The target was a DUF4440 domain-containing protein from an unclassified Phenylobacterium. Its site drew on helices, strands and loops, and mixed aromatic and aliphatic side chains with polar and charged ones.

Target sequence: MRMIAELALAAALTSAAPSSDTGASAASRLAAAYAEGLKSASLDTLNSAFAPDGSFFSRDENGRLRRQSFSAALPTWVDGPDPTVRFDVQRIENPTDQLASVTGRLRMATRCYQDQLLLMRLASGWRIVAKTTEQIPCTEALPPRD

The starting design, a 74-residue helical minibinder: MTPLEQLVALLRFMAERRMPREEADRIVEEFAKQFSPEQQRILRLSYKGYREYIEEEGASEETAVDTLRASMTP

The predicted pose of the binder on its target:
């Protein structure tokens, strides 16, 4: 705690050298970038959050596993802006200095999803390296907030 | 239909006709030109992913189209 506060103070005095993210703060930031990238149809915003060689997993119509790299999937997510996009974080786990996860619900104009995001602290920074998803009824996508 | 949904339909049509790679490339490029510069970027990257799935991973054209369509659900 004190060392982080001292580094933040030093950064403010000497220039914009920010403190390292914790896994929890990175998880919040990356989840926000995910939602914002979809909302504004910004491939660059999504690329800032996702590792290009990471994997997107979903179930097909027959219940079988589908896997794609993020480099292949991300361009297909930004076909047009959707101002209704929201991502409700349900849970963040940060079991080590190098690993985090987000469980959350994505609401889009006509489709809603239950997502799990796995994050790693890579040399390039914290990134989403894996995502699992399931389409859910939109009536389930907006749980009460407290 | 969104531009990307139109691309999926176009790829499915060409796959059914067994369109040669070089002809498919030309048709997709002409198709993309009718859209904004940012939409063109998205369409070209999506087509590139489709081609790579076929040529580097050995997918059939039908499987690659299905994979592209499926990826459109974030």

On the target, the site included the stretch from Pro75 to Asp79, the nonpolar Leu38, Leu43, Leu106 and Met108, and Asp44, Arg66, Gln68, Arg111, Tyr113 and Lys131. Every statement about binding below came from a prediction of the interface, so structures and outcomes alike were computed, not measured. Each mutant was compared with the parent sequence, meaning the best design up to that point.

The first mutant carried Arg41→Gln in the binder's third helix, where the arginine formed a salt bridge with target Asp44. Computed binding went down, and the change was dropped. Gln41 made no lasting contact, although binder Met72 now rested against target Thr76. A shorter, neutral side chain probably could not replace the charge pair.

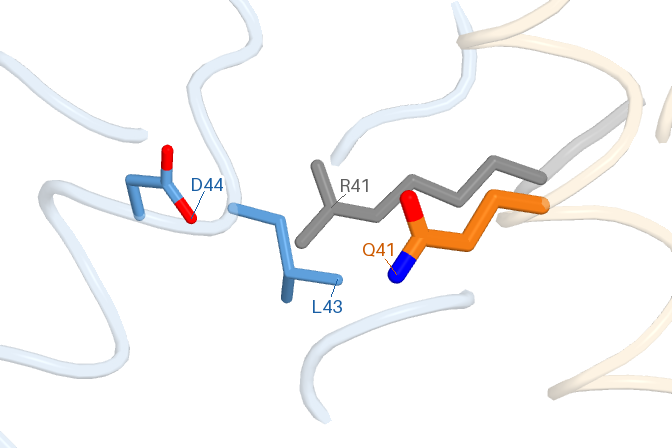
Arg41→Gln near target Leu43 and Asp44, with the old side chain in gray, the new one in orange and the target's residues in blue. Throughout, dashed lines are the polar contacts of just the one model drawn; the discussion ignores those that don't recur across predictions.

Leu4→Ser altered a first-helix residue that lay against target Thr76 and Asp79 and shared a backbone hydrogen bond with Asp79. The change was predicted to be strongly deleterious. No reliable bound arrangement emerged, which suggested that the small, polar serine could not supply the packing of leucine.

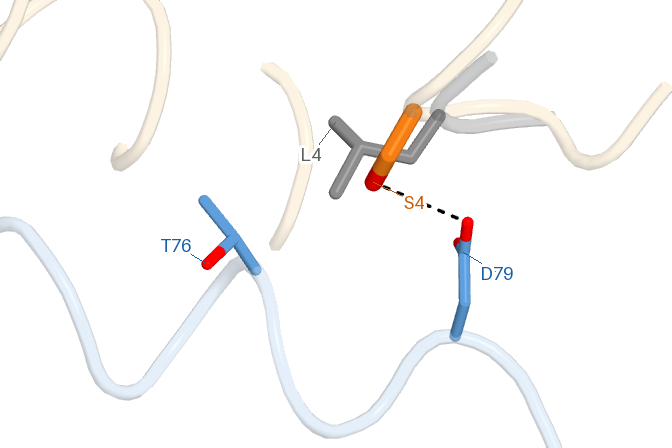
Leu4→Ser beside target Thr76 and Asp79.

Glu5→Lys and Ser46→Arg were made together. Binder Glu5, in the first helix, only grazed target Asp79, and binder Ser46, in the third, was similarly marginal to target Pro75 and Thr76. By the model, this mutant was far less likely to bind, and its position on the target was uncertain. A long arginine may have crowded the interface, but neither change was tested alone.

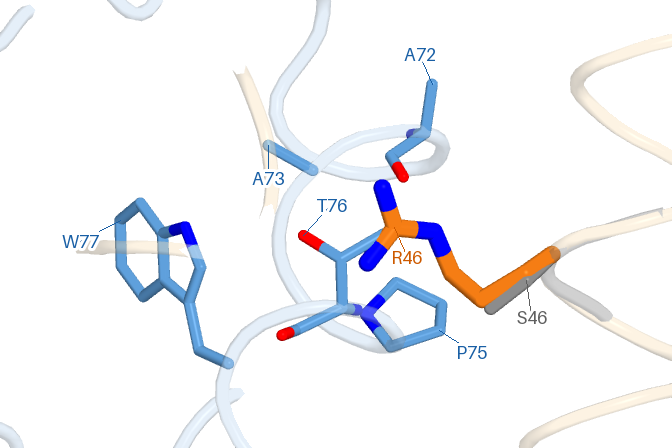
Ser46→Arg, laid onto the pose of the parent sequence, near target Ala72, Ala73, Pro75, Thr76 and Trp77.

Ser71→Pro fell in the binder's fourth helix. The serine sat against target Thr76, hydrogen-bonded to it, and also made backbone hydrogen bonds with target Thr76 and Trp77. Computed binding fell sharply, and the binder could not be placed with confidence. Proline lacks both a hydroxyl and a backbone NH and tends to distort helices, so it probably disrupted this close polar fit.

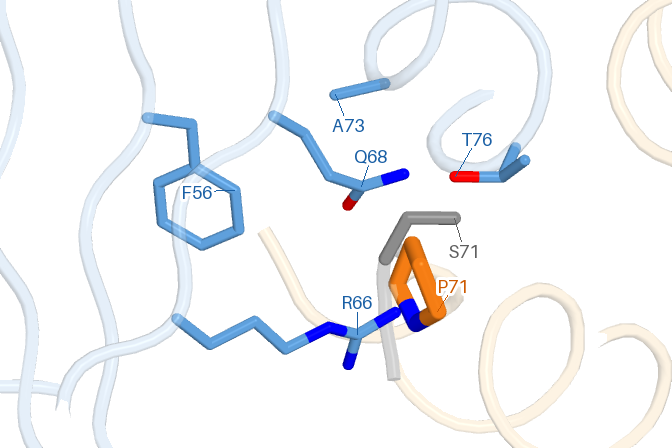
Ser71→Pro among target Phe56, Arg66, Gln68, Ala73 and Thr76.

In the same helix, Thr67→Ala shortened a side chain that leaned on target Gln68. The change was predicted to be about neutral and was not kept. Ala67 merely brushed target Arg66, so the threonine's packing appeared to have contributed little.

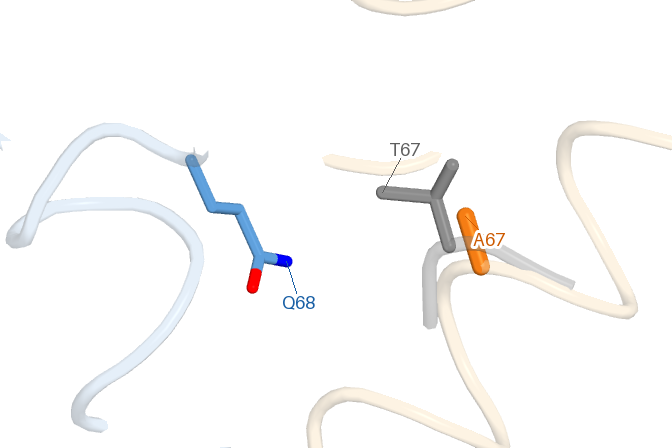
Thr67→Ala beside target Gln68.

The next mutant combined Arg69→Asn with Pro74→Leu. Binder Arg69, in the fourth helix, had no stable partner on the target, whereas the C-terminal Pro74 nestled against target Leu38, Trp77 and Met108 and made a backbone hydrogen bond with target Lys131. The pair lowered computed binding. Asn69 also found no partner, while Leu74 kept the nonpolar contacts and added target Tyr113 but lacked the bond to Lys131. Binder Met72 and Thr73 gained backbone hydrogen bonds with target Arg111 and Tyr113, respectively. The rigid proline may have held the terminus better, although its effect could not be separated from that of Arg69.

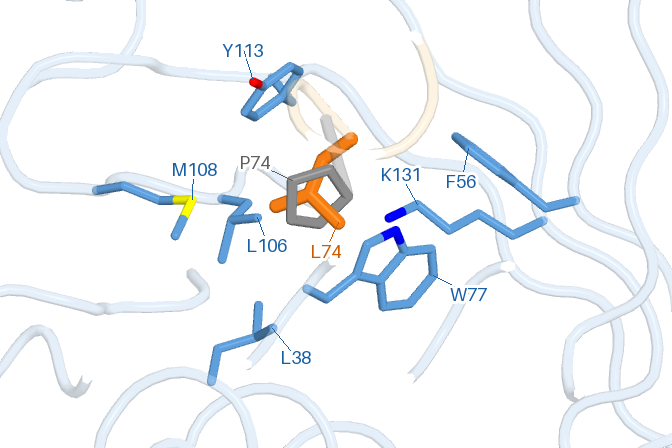
Pro74→Leu among target Leu38, Trp77, Met108, Tyr113 and Lys131.

Ser71→Glu returned to the serine that hydrogen-bonded with target Thr76 and Trp77. The model made this mutant much less likely to bind and gave it no dependable pose. Glutamate, unlike proline, is comfortable in a helix, so the two results together suggested a need for serine's small size and hydroxyl as well as an intact backbone.

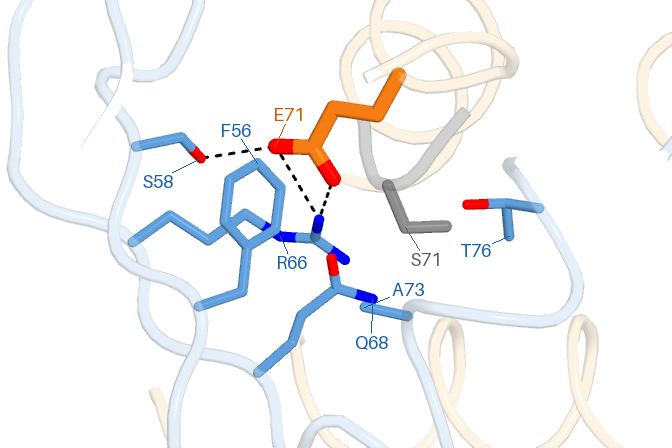
Ser71→Glu among target Phe56, Ser58, Arg66, Gln68 and Thr76.

Thr73→Asp changed a residue in the binder's C-terminal tail that lay against target Tyr113. Computed binding rose greatly, and this mutant replaced the starting design as the parent sequence. Asp73 kept the packing, added a hydrogen bond to Tyr113 and formed a salt bridge with target Arg111, while binder Pro74 lost its backbone bond with target Lys131. The likely explanation was that a carboxylate suited both the tyrosine, a hydrogen bond donor, and the positive arginine.

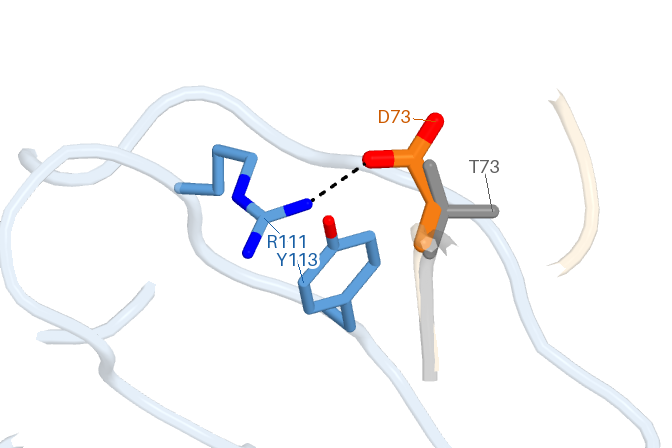
Thr73→Asp beside target Arg111 and Tyr113.

Leu4→Ser was then made in this new background, where the leucine still rested on target Thr76 and Asp79. Once again the prediction was strongly deleterious. This time a pose was obtained, with Ser4 making side-chain and backbone hydrogen bonds to Asp79. Binder Pro74 regained its bond with target Lys131, and binder Ser71 lost its packing against Thr76. Polar contacts apparently could not compensate for the leucine's nonpolar bulk.

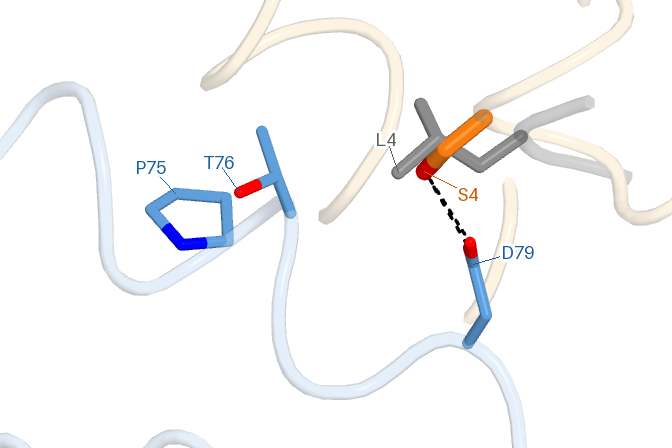
Leu4→Ser near target Pro75, Thr76 and Asp79.

Arg41→Ala was paired with Pro74→Leu. In the parent sequence the arginine bridged to target Asp44, and the proline touched target Leu38, Trp77, Leu106, Met108 and Tyr113. Computed binding dropped steeply. Ala41 had no steady contact, and Leu74 lost Leu106 while making backbone hydrogen bonds with target Lys131 and Thr133. Binder Asp73 exchanged its packing and side-chain bond with Tyr113 for a backbone bond, and binder Ile42 left target Pro75. Loss of the Asp44 salt bridge probably contributed, as with Arg41→Gln, but the share of each change was unknown.

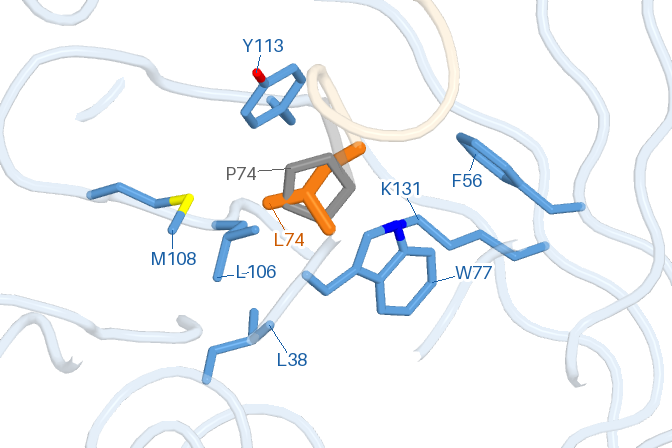
Pro74→Leu surrounded by target Leu38, Trp77, Leu106, Met108, Tyr113 and Lys131.

Ile42→Thr replaced a third-helix side chain that contacted target Pro75 and Val78. By the model, the mutant was less likely to bind. Thr42 kept only Val78, and elsewhere binder Arg69 came close to the like charge of target Arg111. The smaller, more polar threonine presumably covered this nonpolar patch less well.

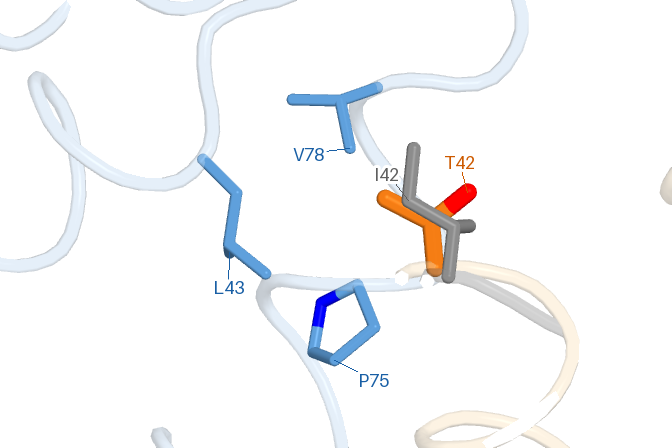
Ile42→Thr near target Leu43, Pro75 and Val78.

Thr67→Asn revisited the threonine that lay against target Gln68. The change was predicted to be beneficial and joined Asp73 in the parent sequence. Asn67 made side-chain and backbone hydrogen bonds with target Arg66. Binder Ile42 traded target Pro75 for Leu43, binder Arg69 approached target Arg111, and binder Glu57 lost a salt bridge with target Arg67. Since alanine had been neutral here, the gain probably came from the new hydrogen bonds and not from removing threonine.

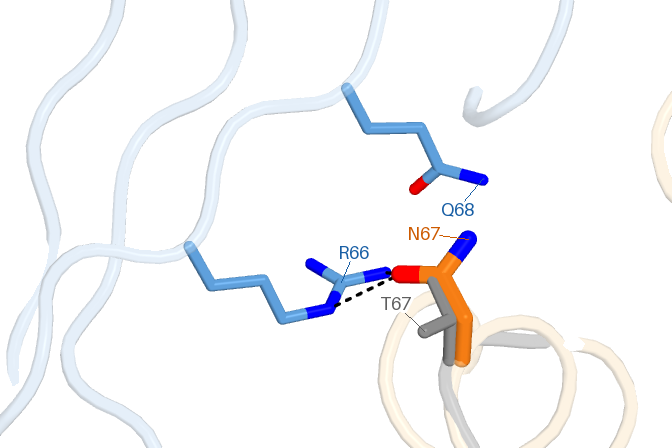
Thr67→Asn beside target Arg66 and Gln68.

Leu45→Asp, in the third helix, altered a residue that rested on target Pro75. A large fall in computed binding followed. Asp45 still touched Pro75, but binder Ile42 lost its contact with target Leu43. A carboxylate against a proline ring gives up water without gaining a polar partner, which may explain why keeping the contact was not enough.

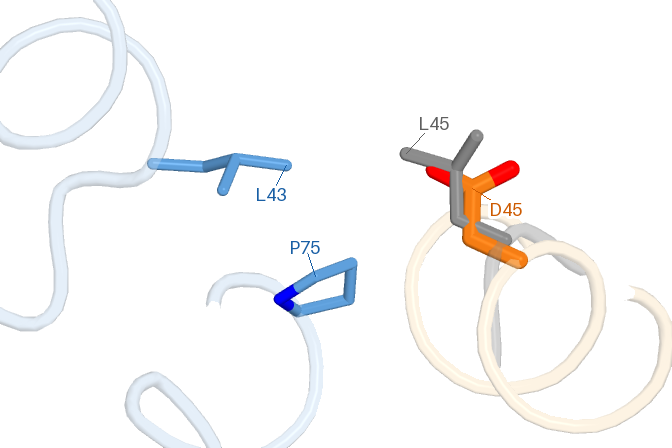
Leu45→Asp near target Leu43 and Pro75.

Met72→Leu changed a fourth-helix residue that only skimmed target Thr76 and Asp79. The model rated the mutant far less likely to bind. Yet Leu72 settled against Thr76, binder Pro74 gained contact with target Leu38, and binder Arg69 was no longer close to target Arg111. These contacts did not explain the result.

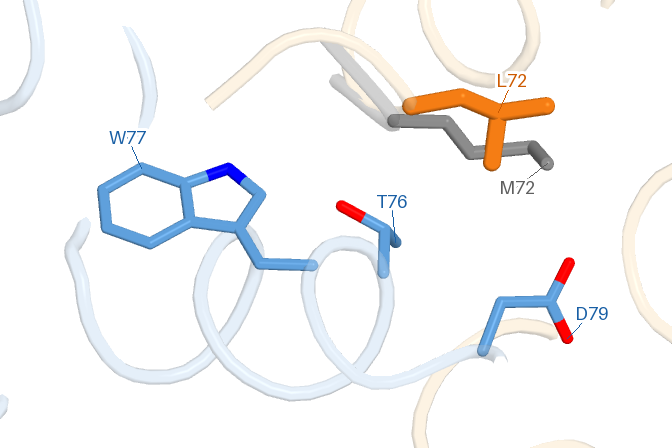
Met72→Leu beside target Thr76, Trp77 and Asp79.

Ile42→Arg and Met72→Phe were introduced together, where the isoleucine contacted target Leu43 and Val78 and the methionine lightly touched target Thr76 and Asp79. The combination was predicted to be highly deleterious, and no trustworthy pose resulted. A charge on the nonpolar patch or a rigid ring in place of methionine could have been responsible, since each position had been sensitive to a milder change.

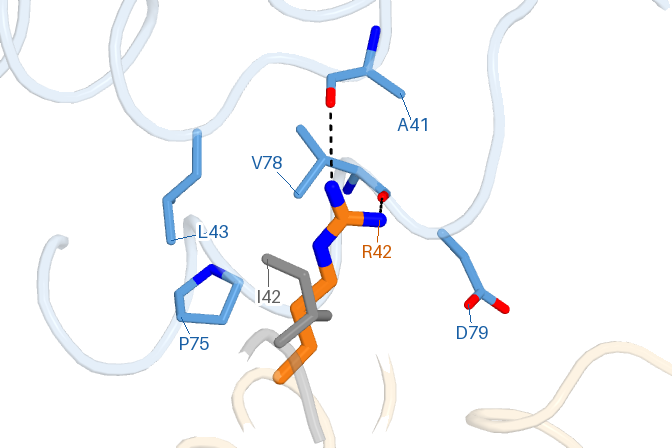
Ile42→Arg among target Ala41, Leu43, Pro75, Val78 and Asp79.

Thr2→Ala was combined with Ala24→Val. Binder Thr2, in the N-terminal loop, touched and hydrogen-bonded to target Asp79, whereas binder Ala24, in the second helix, had no steady contact with the target. Computed binding went up, and both changes were kept. Ala2 still lay against Asp79 without the hydrogen bond, and binder Glu5 gained a backbone hydrogen bond with that aspartate. Val24 remained out of contact. The N-terminus may have seated better, or valine may have altered packing within the binder, but no mutant separated these possibilities.

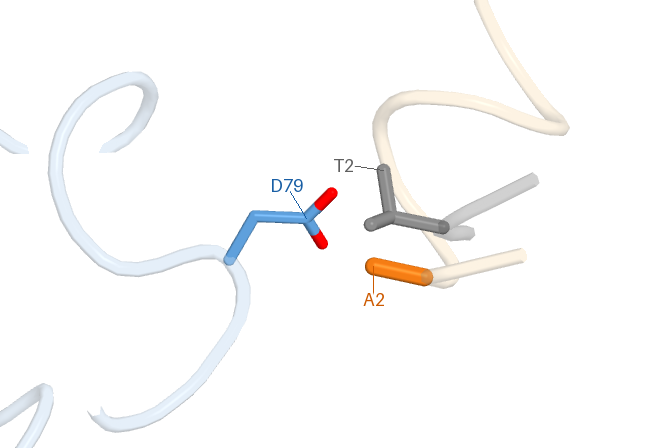
Thr2→Ala beside target Asp79.

The best design overall thus carried Thr2→Ala, Ala24→Val, Thr67→Asn and Thr73→Asp. By the model it was far more likely to bind than the starting design, and its interface was predicted with confidence.

Final sequence: MAPLEQLVALLRFMAERRMPREEVDRIVEEFAKQFSPEQQRILRLSYKGYREYIEEEGASEETAVDNLRASMDP

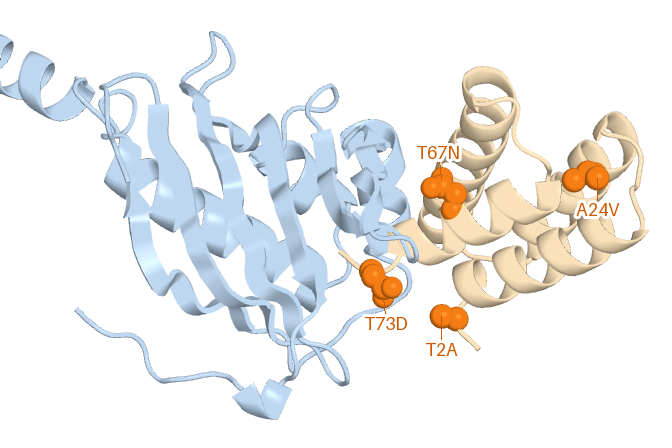
The whole final complex, with the target in pale blue, the binder in pale orange and the side chains that differ from the start as orange spheres.

For this target, the predictions favored a binder with nonpolar side chains along the target's Pro75 to Asp79 stretch: leucine at binder position 4, isoleucine at 42 and leucine at 45. They also favored specific polar partners, with binder Arg41 facing target Asp44, binder Asn67 facing target Arg66, and the small binder Ser71 bonded to target Thr76 and Trp77. The largest predicted gain came from aspartate at binder position 73. Its hydrogen bond to target Tyr113 persisted in the final complex, although its salt bridge with target Arg111 did not. Binder Met72 was best left alone, for reasons that remained unclear. So was binder Pro74, against the nonpolar cluster around target Trp77, though it was replaced only alongside other changes. The predictions disfavored polar or charged residues at the nonpolar positions, loss of the positive charge at position 41, and proline or glutamate at position 71.